Biochemist: The target is a bacterial transcriptional repressor of the BlaI/MecI family, and the binder is an 80-residue minibinder.

Target sequence: MSADTSQLSRRERQIMDVVYHRGGATATEVYDEMPDAPTRTAVRTFLRILEEKGYVEHKKLGREFVYRPTRPRGIEGRSALRHVLQTFFDGSLERAVGAYLHGPGAKPDARELKRIASLIREAKKQQQRPQHAGEPRVAPPKRGGAAPRQPTDLPHVEHA

Starting binder: SKKEKEQEELEKKEAADLVEAMEQYENEPLSTQRRLVKNFAADVKNPKRIYEYLEEKEGVDPALKAKILKFIGEFIEENA

This is the structural model for those sequences.
């Protein structure tokens, strides 16, 4: 089952947003912070269903149940990551990774960099999976005089 | 009375919330849909009043309304 919240209803997603923002929330806190909140009855019902689905767990703290997410905020953030890529990096994962690795702040350690490199190698293998292993190769279509474009020197200069 | 009017408005909003929730749950397993309705019914002050408001509520898909009423009815019978 996918870990992102795109499989949740709109109300469930709104509730999870509050729970993630606070790092844990009572039903009252969810109700008070939801945009266009439904009735308190509906909020409590959705929190119970979300717990049954495994998205939150509760802990009694004083006299109230506090619901906390069962998954790290980062695991659910795939849609948010896509949005950041589109908004700030023109959909370019390369630009985003470059900004992260060369920017200020904490950097991944060597183990994490090795794991990332492995993920990239796996992704490259999947995109380059040979089609020739069981299929006859068709000759490339003839292109009148066009030289192959070389993307190895990508002209991503910001000025024309 | 003021308290009674406030309770009636709450129950109408609760019924509307339940319809909205069930519309969003169209693709959930039927057992999950039943559990949503029964959890909701257990948490309202008077599930029979919610049932009555839903029966008369306009603008609800008839098949959806029938399903919600069936599940609330099951809750009411189980707790009679």
């Amino acid at each position: 089952m996918s870990a992102d919240t795109s499989q949740l209803s709109r109300r469930e997603r709104q509730i999870m947003d509050v729970v993630y923002h606070r790092g844990g929330a009572t039903a009252t806190e969810v109700y008070d912070e939801m945009p266009d909140a439904p009735t308190r009855t509906a909020v409590r019902t959705f929190l119970r269903i979300l717990e049954e689905k495994g998205y939150v767990e509760h802990k009694k703290l004083g006299r109230e149940f506090v619901y906390r997410p069962t998954r790290p905020r980062g695991i659910e953030g795939r849609s948010a990551l896509r949005h950041v890529l589109q908004t700030f990096f023109d959909g370019s994962l390369e630009r985003a990774v470059g900004a992260y690795l060369h920017g200020p702040g904490a950097k991944p350690d060597a183990r994490e960099l090795k794991r990332i490199a492995s993920l990239i190698r796996e992704a490259k293998k999947q995109q380059q999976r040979p089609q020739h292993a069981g299929e006859p190769r068709v000759a490339p279509p003839k292109r009148g005089g066009a030289a192959p474009r070389q993307p190895t020197d990508l002209p991503h200069v910001e000025h024309a | 009375s003021k308290k009674e009017k406030e309770q009636e408005e709450l129950e109408k909003k609760e019924a509307a919330d339940l319809v909205e929730a069930m519309e969003q749950y169209e693709n959930e397993p039927l057992s999950t849909q039943r559990r949503l309705v029964k959890n909701f019914a257990a948490d309202v002050k008077n599930p029979k009043r919610i049932y009555e408001y839903l029966e008369e509520k306009e603008g609800v898909d008839p098949a959806l309304k029938a399903k919600i009423l069936k599940f609330i009815g099951e809750f009411i019978e189980e707790n009679a």

How does this design sit on the target?

Structural biologist: The structures are computed, and every effect on binding is a judgment from how a prediction model rates the interface, not a measurement. The binder uses its first two helices. On helix 1, K13, E14 and D17 gather around the target's T39, with D17 also lying against P38 and A42. Further along, E20 pairs with the target's R11, A21 touches F46, Q24 hydrogen bonds around S9 to R11, and Y25 meets E12 and I49. In the following loop, E28 pairs with the target's K53.

Binder helix 2 lies against a target helix. Its L36 and F40 pack against T45, with F40 also reaching T41 and A42. Around them, the binder's R35 pairs with E52, N39 touches R48, and D43 pairs with R44 and R48.

Biochemist: What happens in the opening round, with R35->G?

Structural biologist: It is predicted to weaken binding. R35 on binder helix 2 rests against the target's E52 and forms a salt bridge with it, while glycine keeps no steady contact. Glycine also tends to destabilize helices, so the loss need not come from the charge. The starting design remains the incumbent, the best so far.

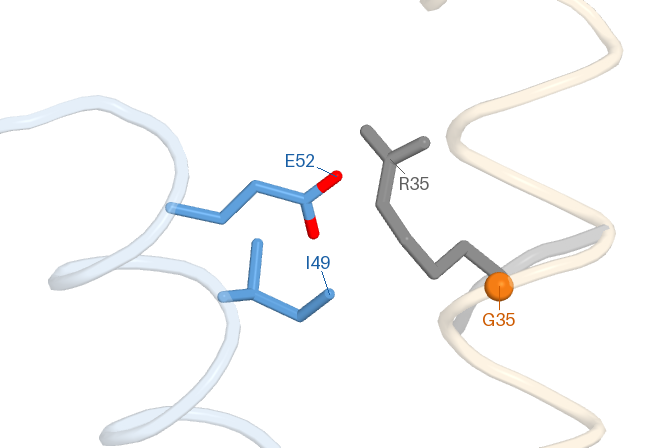
R35->G near the target's I49 and E52, with the old side chain in gray, the new residue in orange and target residues in blue. These views use one predicted model apiece and draw its polar contacts as dashes; only those that persist from model to model count as bonds in the text.

Biochemist: And D17->E, on helix 1?

Structural biologist: That is a large predicted loss, and it is dropped. The binder's D17 fits against P38, T39 and A42, hydrogen bonding to both the backbone and side chain of T39. With glutamate, the model cannot place the binder reliably. The charge is unchanged, so I infer that the extra methylene carries the carboxylate too far for those bonds.

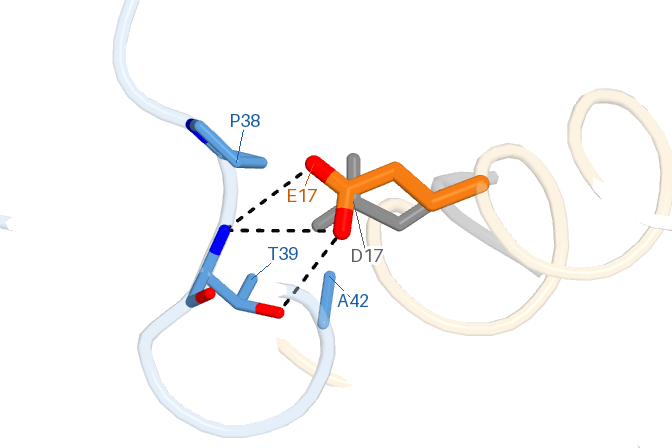
D17->E beside the target's P38, T39 and A42.

Biochemist: What about D17->M together with N39->F?

Structural biologist: The pair ranks worse than the incumbent. Methionine still touches the target's P38 and A42, but loses the hydrogen bonds to T39. On helix 2, phenylalanine keeps the asparagine's contact with R48 and adds I49 and E52. The missing hydrogen bonds are a plausible cause, though the two mutations cannot be separated here.

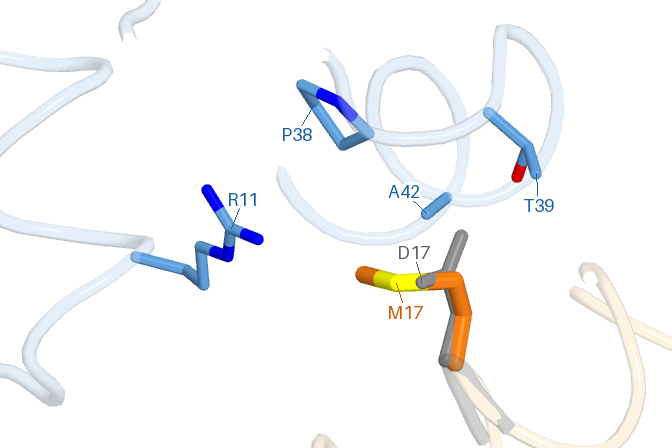
D17->M with the target's R11, P38, T39 and A42.

Biochemist: How does F40->Y fare?

Structural biologist: It is predicted to bind far more weakly. The binder's F40 lies against T41, A42 and T45, whose methyl groups suit a nonpolar ring. The tyrosine variant has no dependable docked arrangement. Its hydroxyl may lack room or a hydrogen bonding partner.

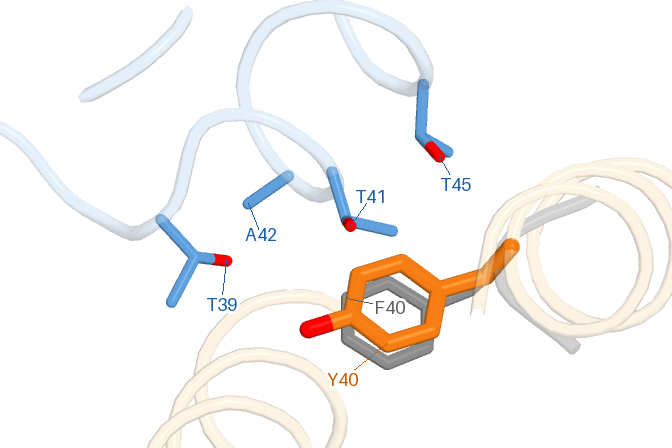
F40->Y among the target's T39, T41, A42 and T45.

Biochemist: What do K3->A and A15->V do together?

Structural biologist: They are predicted to strengthen binding, and both enter the incumbent. These helix 1 positions have no steady target contact before or after. Elsewhere, the binder's D43 now packs against the target's R44, but the contacts do not really explain the gain, and neither mutation can take the credit alone.

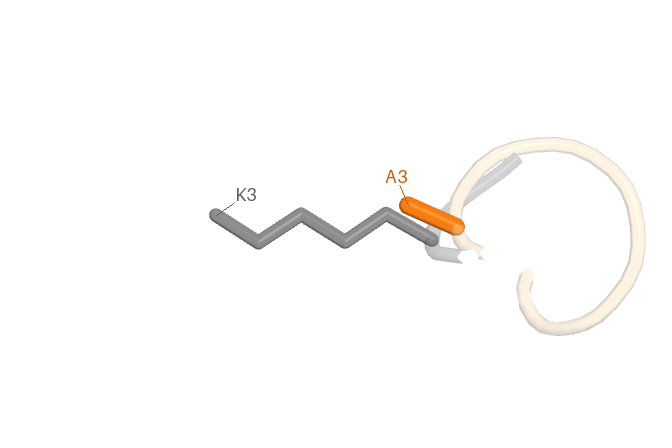
K3->A, with the old binder laid onto the new pose and no target residue close enough to draw.

Biochemist: And K45->P with A66->K?

Structural biologist: That combination is predicted to be strongly deleterious and is discarded. Binder position 45 is in a loop and 66 is in helix 4, and neither holds a steady contact in either version. Yet D17 loses its packing against the target's T39, and D43 its packing against R44. Proline could distort the loop, or lysine could disturb the fold, but both are guesses.

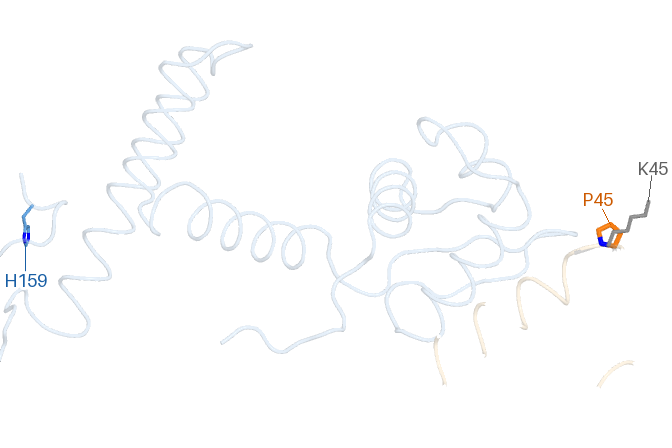
K45->P with the target's H159.

Biochemist: What comes of K70->A?

Structural biologist: It is predicted to be neutral, so the incumbent stands. Neither lysine nor alanine at this spot on binder helix 4 makes steady contact with the target, which fits the lack of an effect.

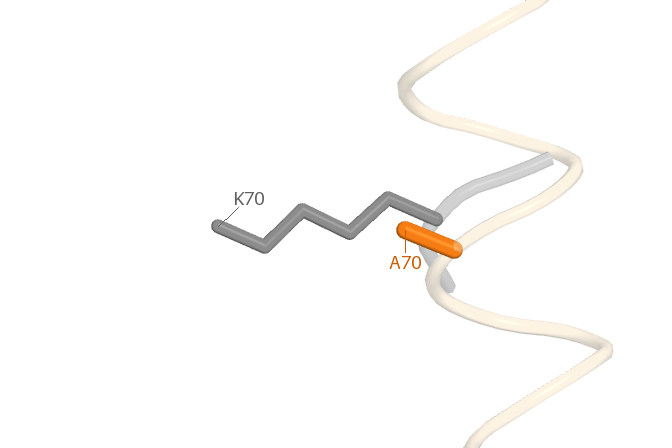
K70->A, with no target residue near enough to draw.

Biochemist: How about Q24->E?

Structural biologist: This round brings a predicted gain, and E24 is carried forward. Glutamine on helix 1 touches the target's S9 and hydrogen bonds to it and to the backbone of R10. Glutamate gives up the bond to S9, keeps the packing and the backbone bond, and adds a salt bridge with R10. A negative charge of nearly the same shape probably suits this arginine-rich patch. Elsewhere, the binder's R35 picks up I49, while F40 loses A42.

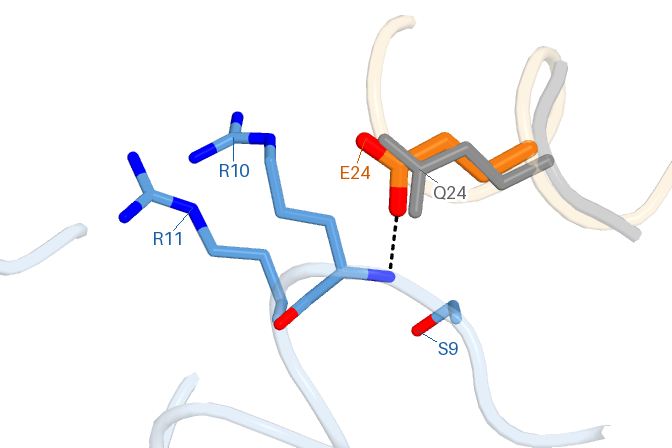
Q24->E beside the target's S9, R10 and R11.

Biochemist: And L36->F, on helix 2?

Structural biologist: The variant is predicted to bind more tightly and becomes the incumbent. Leucine at this stage touches the target's T45, F46 and I49, and phenylalanine touches the same residues, so the larger ring probably fills that hydrophobic patch better. The binder's Y25 also gains packing against F46 and I49, and F40 recovers A42. The gain comes even though N39 loses a hydrogen bond to E52 and D43 its packing against R44.

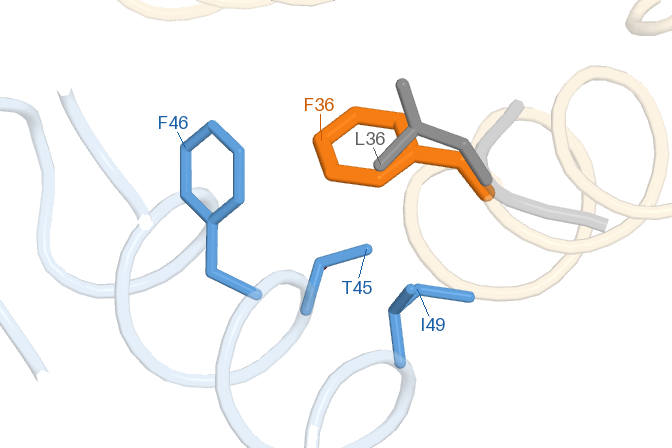
L36->F against the target's T45, F46 and I49.

Biochemist: What does L10->V do?

Structural biologist: It ranks about level with the incumbent and is not kept. Both side chains only graze the target's T39 from helix 1, so there seems little to gain or lose by shortening the leucine.

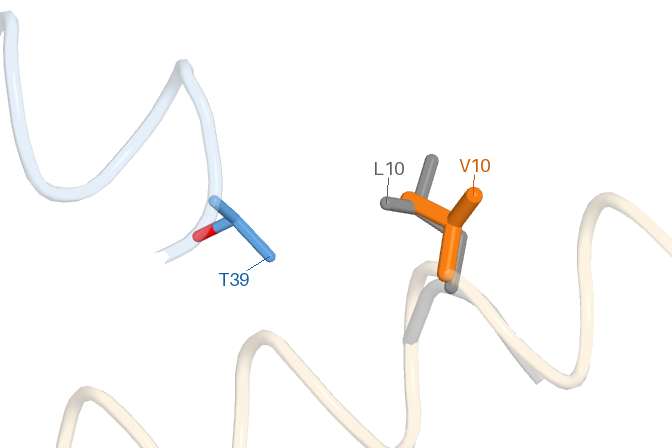
L10->V near the target's T39.

Biochemist: What about F40->R?

Structural biologist: It is predicted to weaken binding severely. The ring's packing against the target's T41, A42 and T45 is given up, and no trustworthy binding mode emerges. Arginine brings a positive charge to a snug, uncharged site near the target's R44 and R48. As with tyrosine, a longer side chain with a polar tip seems a poor fit.

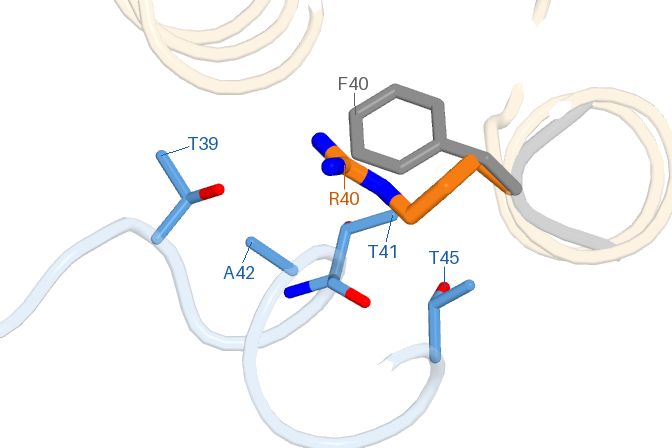
F40->R, with the variant laid onto the earlier design's pose beside the target's T39, T41, A42 and T45.

Biochemist: And F36->V?

Structural biologist: It ranks far worse, so F36 stays. Valine reaches only the target's I49, losing T45 and F46. Further off, the binder's E24 loses its salt bridge with R10, and Y25 its contact with S9. The predicted order here is phenylalanine, leucine, then valine, which suggests that the patch needs hydrophobic bulk.

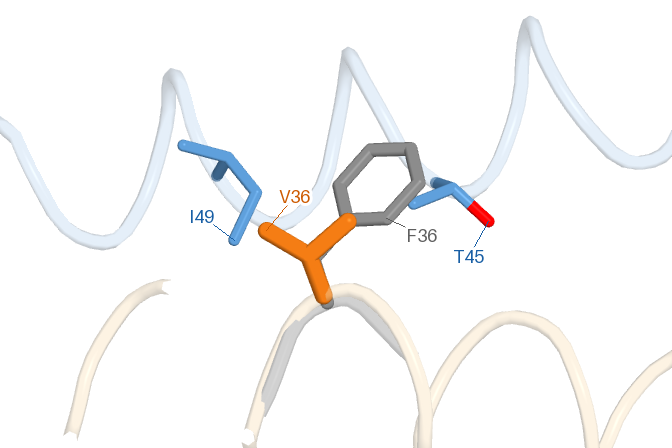
F36->V with the target's T45 and I49, the old binder laid onto the new pose.

Biochemist: How does R35->Q turn out?

Structural biologist: Predicted binding is essentially unchanged, and the incumbent keeps arginine. Glutamine drops the packing and salt bridge with the target's E52 and leans on I49 instead. So that salt bridge looks dispensable. The earlier loss with glycine may reflect having no side chain to pack or to support the helix.

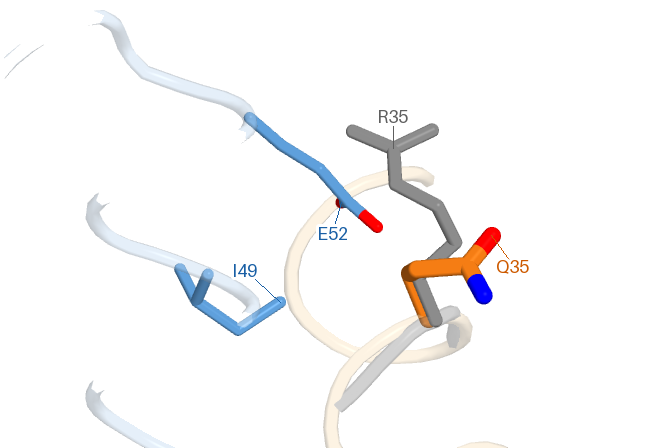
R35->Q beside the target's I49 and E52.

Biochemist: What about N39->D?

Structural biologist: It is predicted to be neutral and is left out. The binder's N39 now only brushes T45, R48 and I49, and aspartate only brushes T45 and R48. Although the target's R48 is close, no salt bridge forms. Being near an opposite charge does not guarantee a useful pairing.

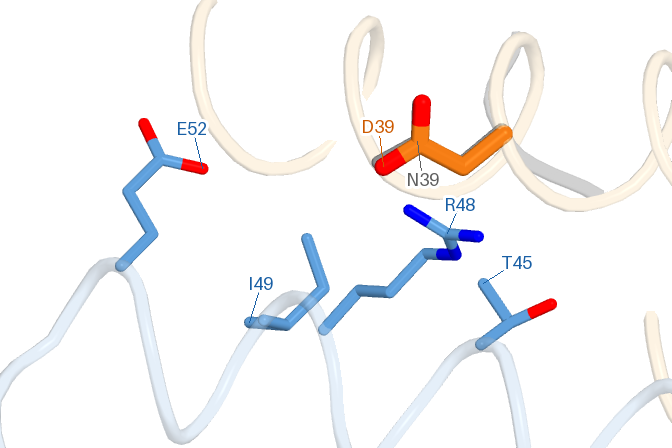
N39->D near the target's T45, R48, I49 and E52.

Biochemist: And E14->T combined with R35->Q?

Structural biologist: Together they are predicted to be deleterious and are not adopted. On helix 1, E14 packs against the target's T39 and T41 and hydrogen bonds to T41, whereas threonine hardly reaches T39. The binder's D17 also loses packing against T39, though D43 gains a hydrogen bond to T41. Q35 again trades E52 for I49. Since that mutation alone is neutral, the shorter side chain at 14 is the likely cause.

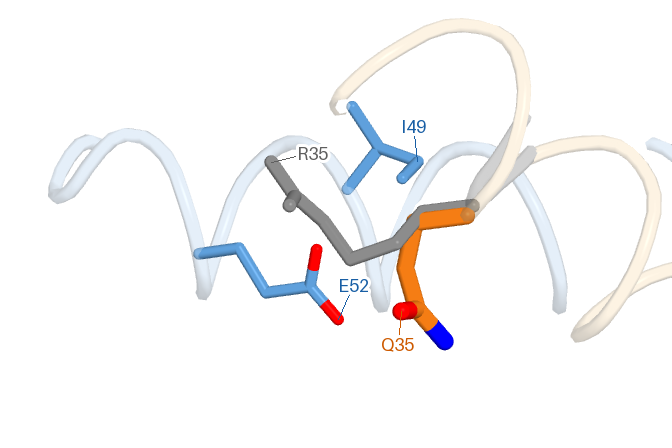
R35->Q, from the paired mutations, with the target's I49 and E52.

Biochemist: What happens with F40->Q and D43->N?

Structural biologist: The result is a large predicted loss. Glutamine still touches the target's T41 and T45 and hydrogen bonds to T45, but loses A42. Asparagine also bonds to T45, while giving up the aspartate's packing against T41 and salt bridges with R44 and R48. The binder's Y25 loses I49 too. The new hydrogen bonds apparently cannot replace the ring and the charge, though I cannot divide the loss between them.

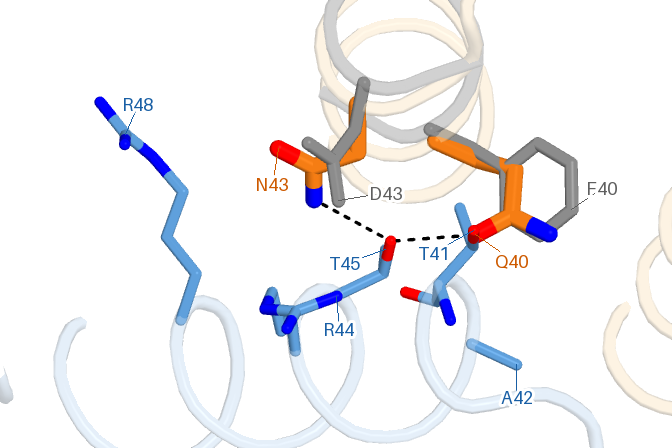
F40->Q and D43->N with the target's T41, A42, R44, T45 and R48.

Biochemist: Which design comes out best overall?

Structural biologist: The one carrying K3->A, A15->V, Q24->E and L36->F. It ranks far better than the start, and its interface is predicted with confidence.

Final binder: SKAEKEQEELEKKEVADLVEAMEEYENEPLSTQRRFVKNFAADVKNPKRIYEYLEEKEGVDPALKAKILKFIGEFIEENA

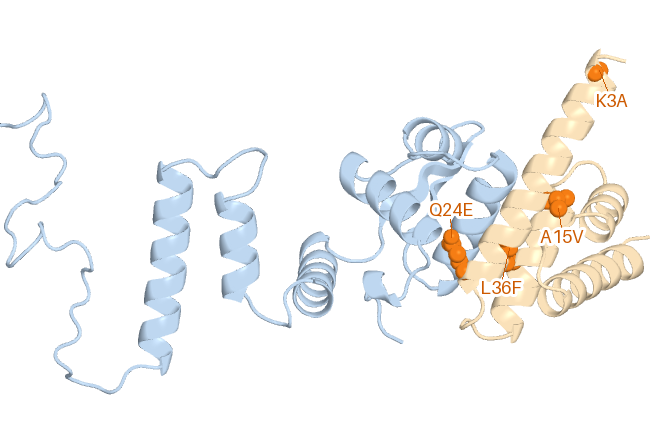
The final complex, with the target in pale blue, the binder in pale orange and side chains that differ from the start as orange spheres.

Biochemist: So what does this target want from a binder?

Structural biologist: The predictions favor a nonpolar center with well-placed acids around it. The center is phenylalanine at binder position 36, against the target's T45, F46 and I49, and at 40, against T41, A42 and T45, with Y25 packing alongside. Around it, they favor a short aspartate at 17 for the target's T39, a glutamate at 14 long enough to reach T41, and a glutamate at 24 for R10. D43, which pairs with R44 and R48, looks worth keeping, though it is never changed alone.

Binder positions 10, 39 and 70 tolerate the single substitutions tried, and 35 accepts glutamine. The predictions argue against glycine at 35, a longer side chain at 17, a small one at 36, and polar or charged replacements at 40. They also call for care away from the interface, where paired mutations shift predicted binding in both directions.